# Nanobody design against a Bacillota HNH nuclease domain

A binder at this site has to cover aromatic and aliphatic side chains while also accommodating nearby charged groups, many of them lysines and arginines. The target is an HNH nuclease domain-containing protein from Bacillota, and the sequence used may be just one domain of it. The binder is a nanobody (VHH). All structures and binding outcomes here come from computation, and none has been measured.

Target sequence: MPRKSKNKFNIHGDIISIMREGWEQMAFATYREDYYEELSTHTWTLSNGYPTNATLGGGLHRYMMAKWYGDDVLRDLTEKGYVVDHMNNDHMDCRISNLEFLKHNRNVAKRTVFG

Starting nanobody: QVQLVESGGGLVQAGGSLRLSCAASGRTDVNFNMGWFRQAQGKEREFVATIRGSDGDTYYTNSVKGRFTISRDDATNTVYLQMNSLKPEDTAIYYCAAVYSAIRYDEDDEDDYLYWGQGTQVTVSS

In silico complex, binder last:
Amino acid sequence: MPRKSKNKFNIHGDIISIMREGWEQMAFATYREDYYEELSTHTWTLSNGYPTNATLGGGLHRYMMAKWYGDDVLRDLTEKGYVVDHMNNDHMDCRISNLEFLKHNRNVAKRTVFG
Amino acid sequence: QVQLVESGGGLVQAGGSLRLSCAASGRTDVNFNMGWFRQAQGKEREFVATIRGSDGDTYYTNSVKGRFTISRDDATNTVYLQMNSLKPEDTAIYYCAAVYSAIRYDEDDEDDYLYWGQGTQVTVSS
Repeated sequence: MPRKSKNKFNIHGDIISIMREGWEQMAFATYREDYYEELSTHTWTLSNGYPTNATLGGGLHRYMMAKWYGDDVLRDLTEKGYVVDHMNNDHMDCRISNLEFLKHNRNVAKRTVFG
Repeated sequence: QVQLVESGGGLVQAGGSLRLSCAASGRTDVNFNMGWFRQAQGKEREFVATIRGSDGDTYYTNSVKGRFTISRDDATNTVYLQMNSLKPEDTAIYYCAAVYSAIRYDEDDEDDYLYWGQGTQVTVSS
């Protein structure tokens, strides 16, 4: 039997929009047929502002990069000190076009700049 | 799953030219930053040139600027290194290297490249 998610999912072109009651904004991911059923049958919650599912390995941004580049690539880059970064700094926007791998020291410096 | 195959190395006299090729295979659904490193006998591997997959922007080590040109055939994921005005100090094993364009890399840091060819020997005689 298919699992039911507490999120609402819509596909518009290659964009998946993800909503849940109580969220102030949608999350976004990139559509691809091979993982959409898995993604859309799990519940994504907010953890420190990140869409997250523990069964699928944590953050939606990391899930997307694992699906797009491979679990082995994500693991290898994580061991080398890379993080998955949101280029527009919107943690809800996990479309693949908005994600990059960035070495942690560079990402930390970016995050610690005070205005 | 990504394989890099270099070709075009050989023996050439100083002042001559060679063109190296490197074909990436295994993933046609992603874009790569691709570059060349070289290692002379008894020395550490050093950066030569790179081309960014997203925009084609290029970067060269200073000793090859104006003599070497990196270019790419986007349709075949093949990168080329045109080496003109070759000098004996250009003698080295030349390695092709690649990394997904989604990885924010320092162009001259070999640790930021994921995939490596086996190398092709370039020998420049005086």

Residues are numbered sequentially along each chain, not by an antibody scheme.

In the starting design, CDR3 makes most of the contacts. Binder Tyr100 lies against target Tyr69 and Val73, and binder Ile103 against target Leu77, Tyr82 and Phe101. Binder Ala102 and Arg104 form main-chain hydrogen bonds with target Phe101, which sits in a strand. Salt bridges join binder Arg104 to target Glu100, binder Asp106 to target Arg106, and binder Asp112 to target Lys103 and Arg106. From CDR1, Arg27 hydrogen-bonds to the backbone of target Trp68, and Val30 touches target Tyr69. Each variant is made from the running best, initially this design, and compared with it.

1. Y115V, in CDR3, is predicted to bind more weakly. Binder Tyr115 only grazes Val73 on a target helix, and the shorter valine keeps no lasting contact. So faint a contact is a thin explanation, and the ring may also help support the shape of CDR3. The starting design remains the running best.

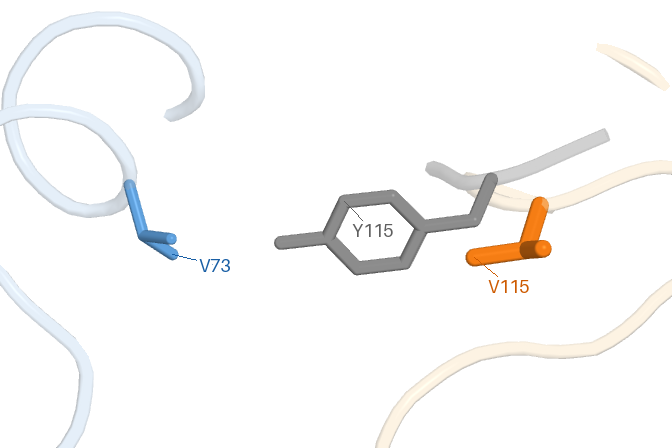
Y115V beside target Val73, with the old side chain in gray, the new one in orange and the target in blue. These views use one predicted model apiece and draw its polar contacts as dashes; the text goes by what most predictions agree on, which may be fewer bonds.

2. With I103V, the nanobody is predicted to bind more tightly. Binder Ile103 in CDR3 rests against target Leu77, Tyr82 and Phe101, while valine keeps the aromatic partners and here loses the leucine. Valine is also hydrophobic and β-branched but is one carbon smaller, so it may fit against the rings with less crowding. The edit is carried forward.

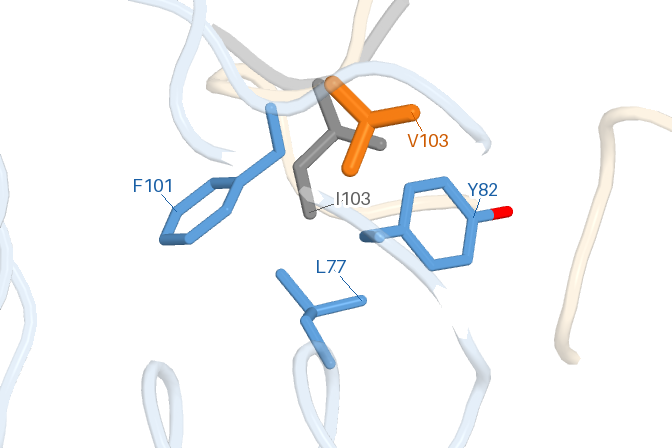
I103V with target Leu77, Tyr82 and Phe101.

3. R104V gives a variant that is predicted to bind more tightly. Valine preserves this CDR3 position's contacts with target Glu100 and Leu102 and its main-chain hydrogen bond to target Phe101. It gives up the salt bridge to target Glu100, but also removes a positive charge from beside target Lys110. Elsewhere, binder Asp106 settles against target Arg106, and binder Asp111 gains a backbone hydrogen bond to target Lys80. Relief of repulsion and valine's preference for an extended backbone may together outweigh the lost ion pair. This becomes the running best.

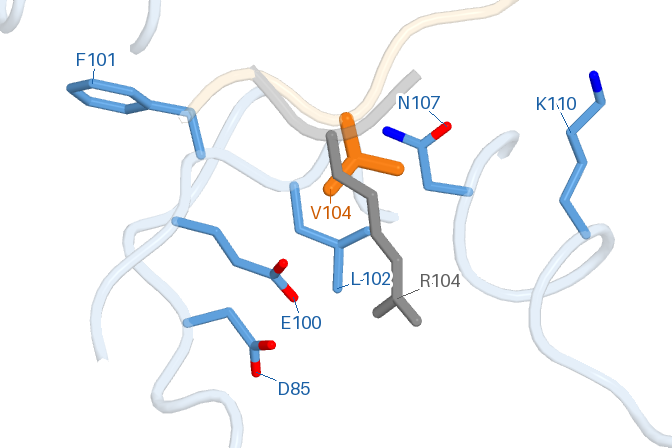
R104V with target Glu100, Phe101, Leu102 and Lys110 among the surrounding residues.

4. D106E is predicted to bind far more weakly. Binder Asp106 in CDR3 lies against target Arg106 and Lys110 and forms salt bridges with both. The glutamate variant cannot be placed reliably on the target, so there are no new contacts to compare. The charge is unchanged, which suggests that the extra length is awkward in this particular version of the loop, but the cause is unresolved. The edit is not kept.

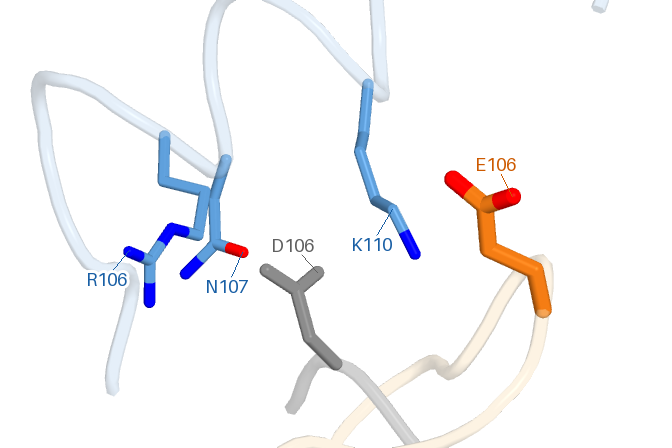
D106E, laid onto the earlier design's pose, with target Arg106, Asn107 and Lys110.

5. D57N, in CDR2, leaves predicted binding about the same. Neither the aspartate nor its neutral amide counterpart holds a contact with the target, so the charge appears to matter little in this arrangement. The running best is unchanged.

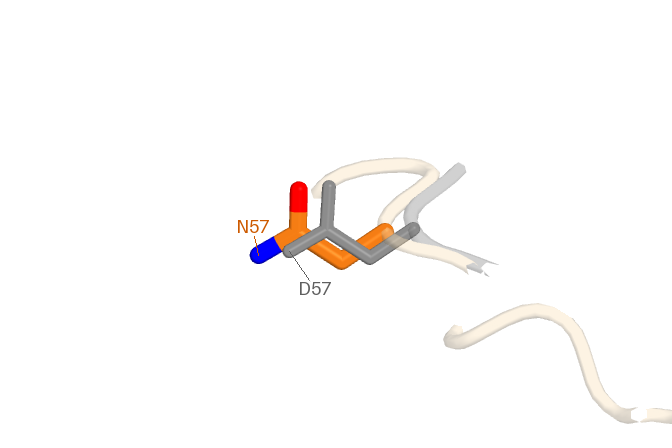
D57N, with no target residue near enough to be drawn.

6. The D111N variant is predicted to bind about as tightly as the running best. This CDR3 residue reaches target Lys80 through a backbone hydrogen bond, which asparagine makes too. A salt bridge appears between binder Asp109 and target Lys103 without evident net benefit. The binder keeps Asp111.

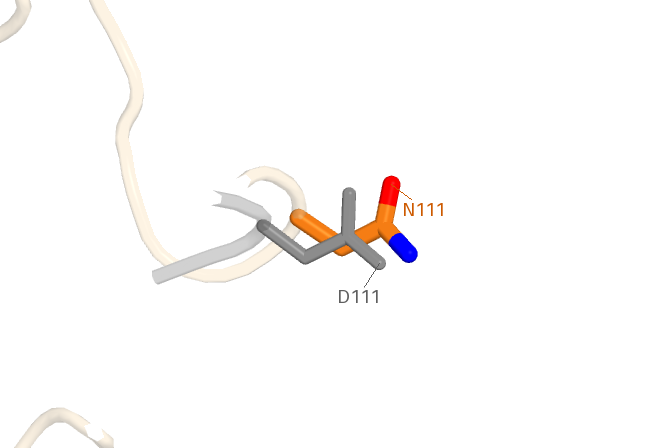
D111N, with no target residue in drawing range.

7. After R27L, in CDR1, the design is predicted to bind more weakly. Binder Arg27 sits near the like charge of target Arg32, but it also hydrogen-bonds to the backbone of target Trp68. Leucine's side chain cannot make that bond and finds no stable contact in its place, and the link from binder Asp111 to target Lys80 goes as well. The lost bonds seem to cost more than removing the repulsion saves, and the arginine stays.

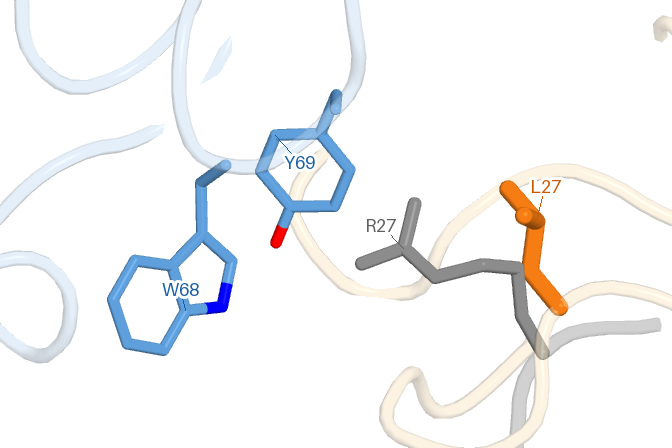
R27L with target Trp68 and Tyr69.

8. S101A/D106E/D111N, all in CDR3, is predicted to bind about as well as the running best. Binder position 101 has no persistent target contact as serine or alanine. Binder Glu106 keeps the salt bridge to target Arg106 and lies against it and target Arg111, but lacks the aspartate's pairing with target Lys110. Binder Asn111 now only brushes target Lys80. D106E is thus tolerated here despite its large cost alone, and the contacts do not show how the other edits compensate. None of them is carried forward.

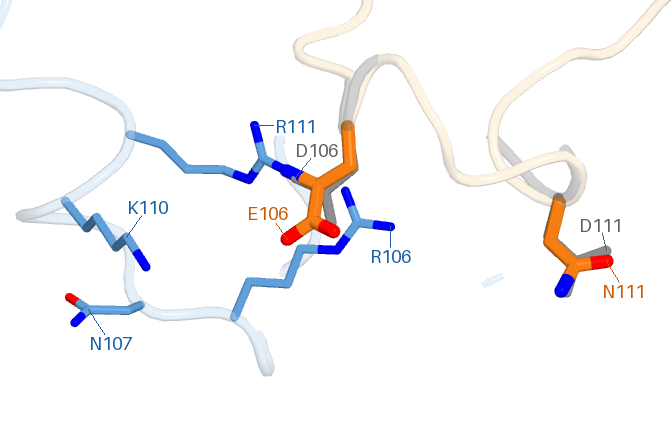
D106E and D111N with target Arg106, Asn107, Lys110 and Arg111.

9. For D55N, predicted binding is essentially unchanged. This CDR2 residue does not engage the target as either acid or amide, so there is apparently no interaction for the edit to disturb. The running best retains Asp55.

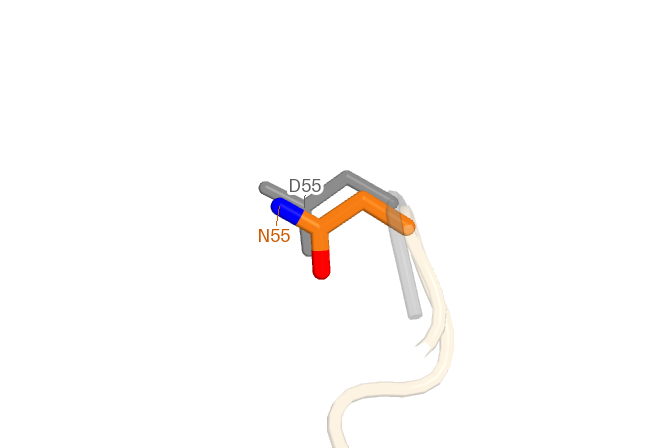
D55N, with no target residue close enough to show.

10. Y100G is predicted to bind far more weakly. The ring of binder Tyr100 in CDR3 covers target Tyr69 and Val73, both helical residues, and glycine has no side chain to replace it. Binder Asp106 also loses its close fit against target Arg106, and binder Asp111 its bond to target Lys80. Binder Arg27 gains contact with target Tyr69 and a hydrogen bond to its backbone, which evidently does not compensate. Lost hydrophobic burial and a more flexible loop are both plausible causes. The tyrosine is retained.

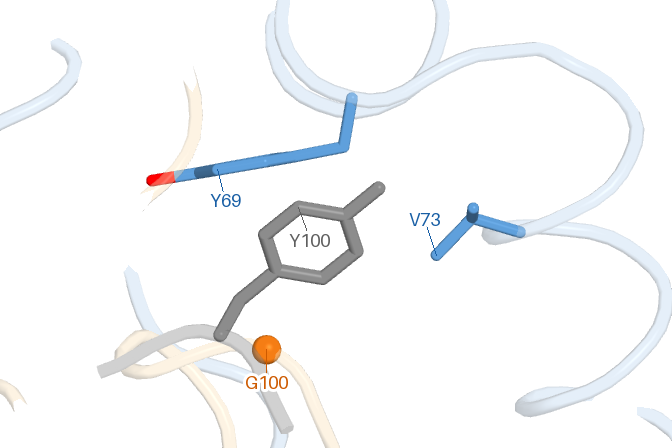
Y100G with target Tyr69 and Val73.

11. The combination D57N/D106E/E107P is predicted to bind more tightly. Binder Asn57 now touches target Phe114, and binder Pro107 rests on target Thr112 and Phe114, where neither original residue held a contact. Binder Glu106 stays against target Arg106, without the aspartate's salt bridges. Binder Thr50 and Arg52 also gather around target Phe114, and binder Thr58 forms a main-chain hydrogen bond with target Gly115. The target's C-terminal tail is now held by both CDR2 and CDR3. Proline may stiffen the loop while offering a nonpolar face, but it is never tested alone, so the gain belongs to the set. All three edits are carried forward.

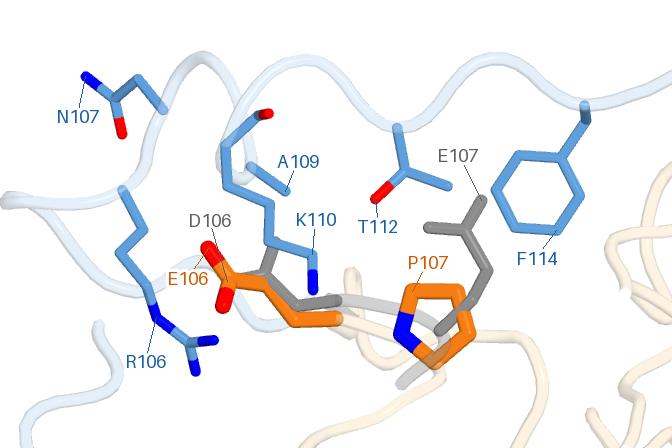
D106E and E107P with target residues including Arg106, Lys110, Thr112 and Phe114.

12. S54N makes no appreciable difference to predicted binding. Neither small polar side chain at this CDR2 position stays in contact with the target. Binder Arg27 picks up a hydrogen bond to the backbone of target Tyr69, with no apparent effect overall. The edit is left behind.

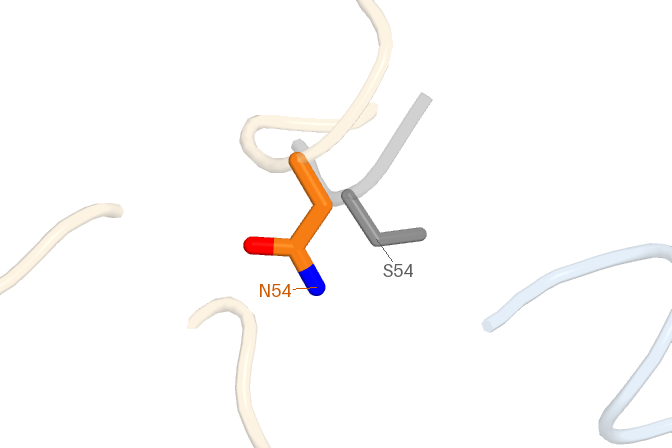
S54N, with no target residue near enough to appear.

13. With E106Y/P107Y/D108Q in CDR3, the variant is predicted to bind about as tightly as before. Binder Tyr106 keeps contact with target Arg106 and extends to target Val113 and Phe114. Binder Tyr107 meets target Phe114 and Gly115 but loses the proline's contact with target Thr112, while binder position 108 remains unengaged. Meanwhile binder Thr50 and Asn57 lose target Phe114, and binder Thr58 loses its bond to target Gly115. The large rings appear to exchange one hold on the tail for another. The running best stands.

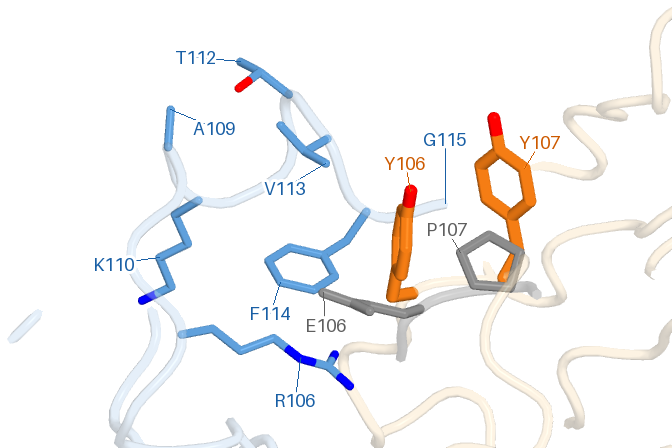
E106Y and P107Y with target residues including Arg106, Val113, Phe114 and Gly115.

14. The V103P variant is predicted to bind far more weakly. Binder Val103 sits against target Tyr82 and Phe101, whereas proline yields no trustworthy arrangement of the complex. The flanking binder residues, Ala102 and Val104, hydrogen-bond to the target's main chain, so proline's constrained backbone plausibly distorts that pairing. Valine is kept.

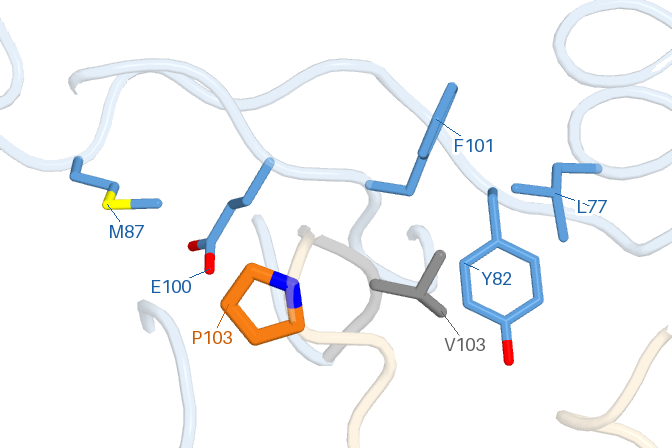
V103P with target Leu77, Tyr82, Met87, Glu100 and Phe101.

15. V30Y, in CDR1, is predicted to bind more tightly. Binder Val30 touches only target Tyr69, while tyrosine lies against both target Trp68 and Tyr69 and hydrogen-bonds to the tryptophan's backbone. Binder Arg27 shifts its hydrogen bond from the backbone of target Trp68 to that of target Tyr69, and rests against the latter. A broad ring with a polar tip probably suits this mix of aromatic surface and accessible backbone. The edit is kept.

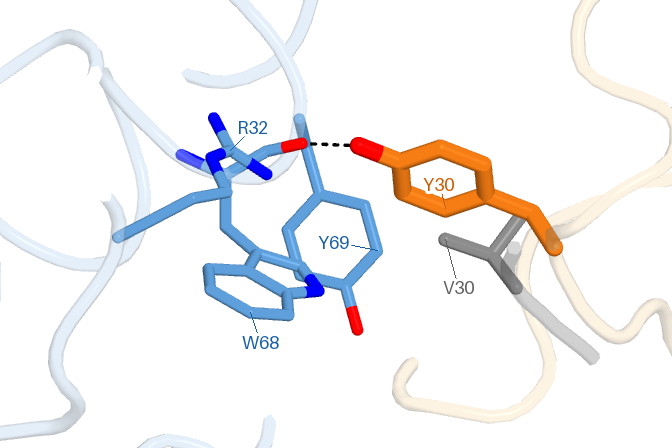
V30Y with target Arg32, Trp68 and Tyr69.

The best design overall is variant 15, which carries V30Y/D57N/I103V/R104V/D106E/E107P. It is predicted to bind far more tightly than the starting design, and its interface is modelled with confidence.

Final sequence: QVQLVESGGGLVQAGGSLRLSCAASGRTDYNFNMGWFRQAQGKEREFVATIRGSDGNTYYTNSVKGRFTISRDDATNTVYLQMNSLKPEDTAIYYCAAVYSAVVYEPDDEDDYLYWGQGTQVTVSS

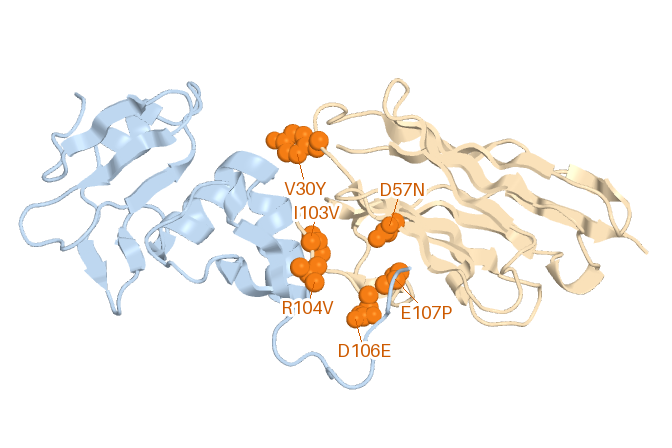
The whole final complex, with the target in pale blue, the binder in pale orange and the side chains that differ from the start as orange spheres.

At the centre of this interface, the predictions favor a CDR3 stretch with compact nonpolar side chains. Binder Ala102 and Val104 pair with the backbone of target Phe101, and binder Val103 fits against target Tyr82, Phe101 and, in the final model, Leu77. Valine is preferred to isoleucine at binder position 103, and to arginine at 104. Over target Trp68, Tyr69 and Val73, the predictions favor tyrosines at binder positions 30 and 100, supported by a hydrogen-bonding Arg27. Binder Tyr115 is also worth keeping despite its slight contact.

The favored designs also surround target Phe114, in the final model with binder Thr50, Arg52, Asn57, Tyr59, Tyr105 and Pro107. Binder positions 106 and 107 accept more than one kind of side chain and are best judged together with accompanying edits. Acidic residues meet the target's basic ones, with binder Asp112 pairing with target Lys103 and Arg106, and binder Asp111 with target Lys80, although asparagine is tolerated at 111 where tested.

The predictions argue most strongly against glycine at binder position 100, proline at 103, and D106E made on its own, and also against leucine at 27 and valine at 115. Single polar swaps at CDR2 positions that are not touching the target leave predicted binding about where it is.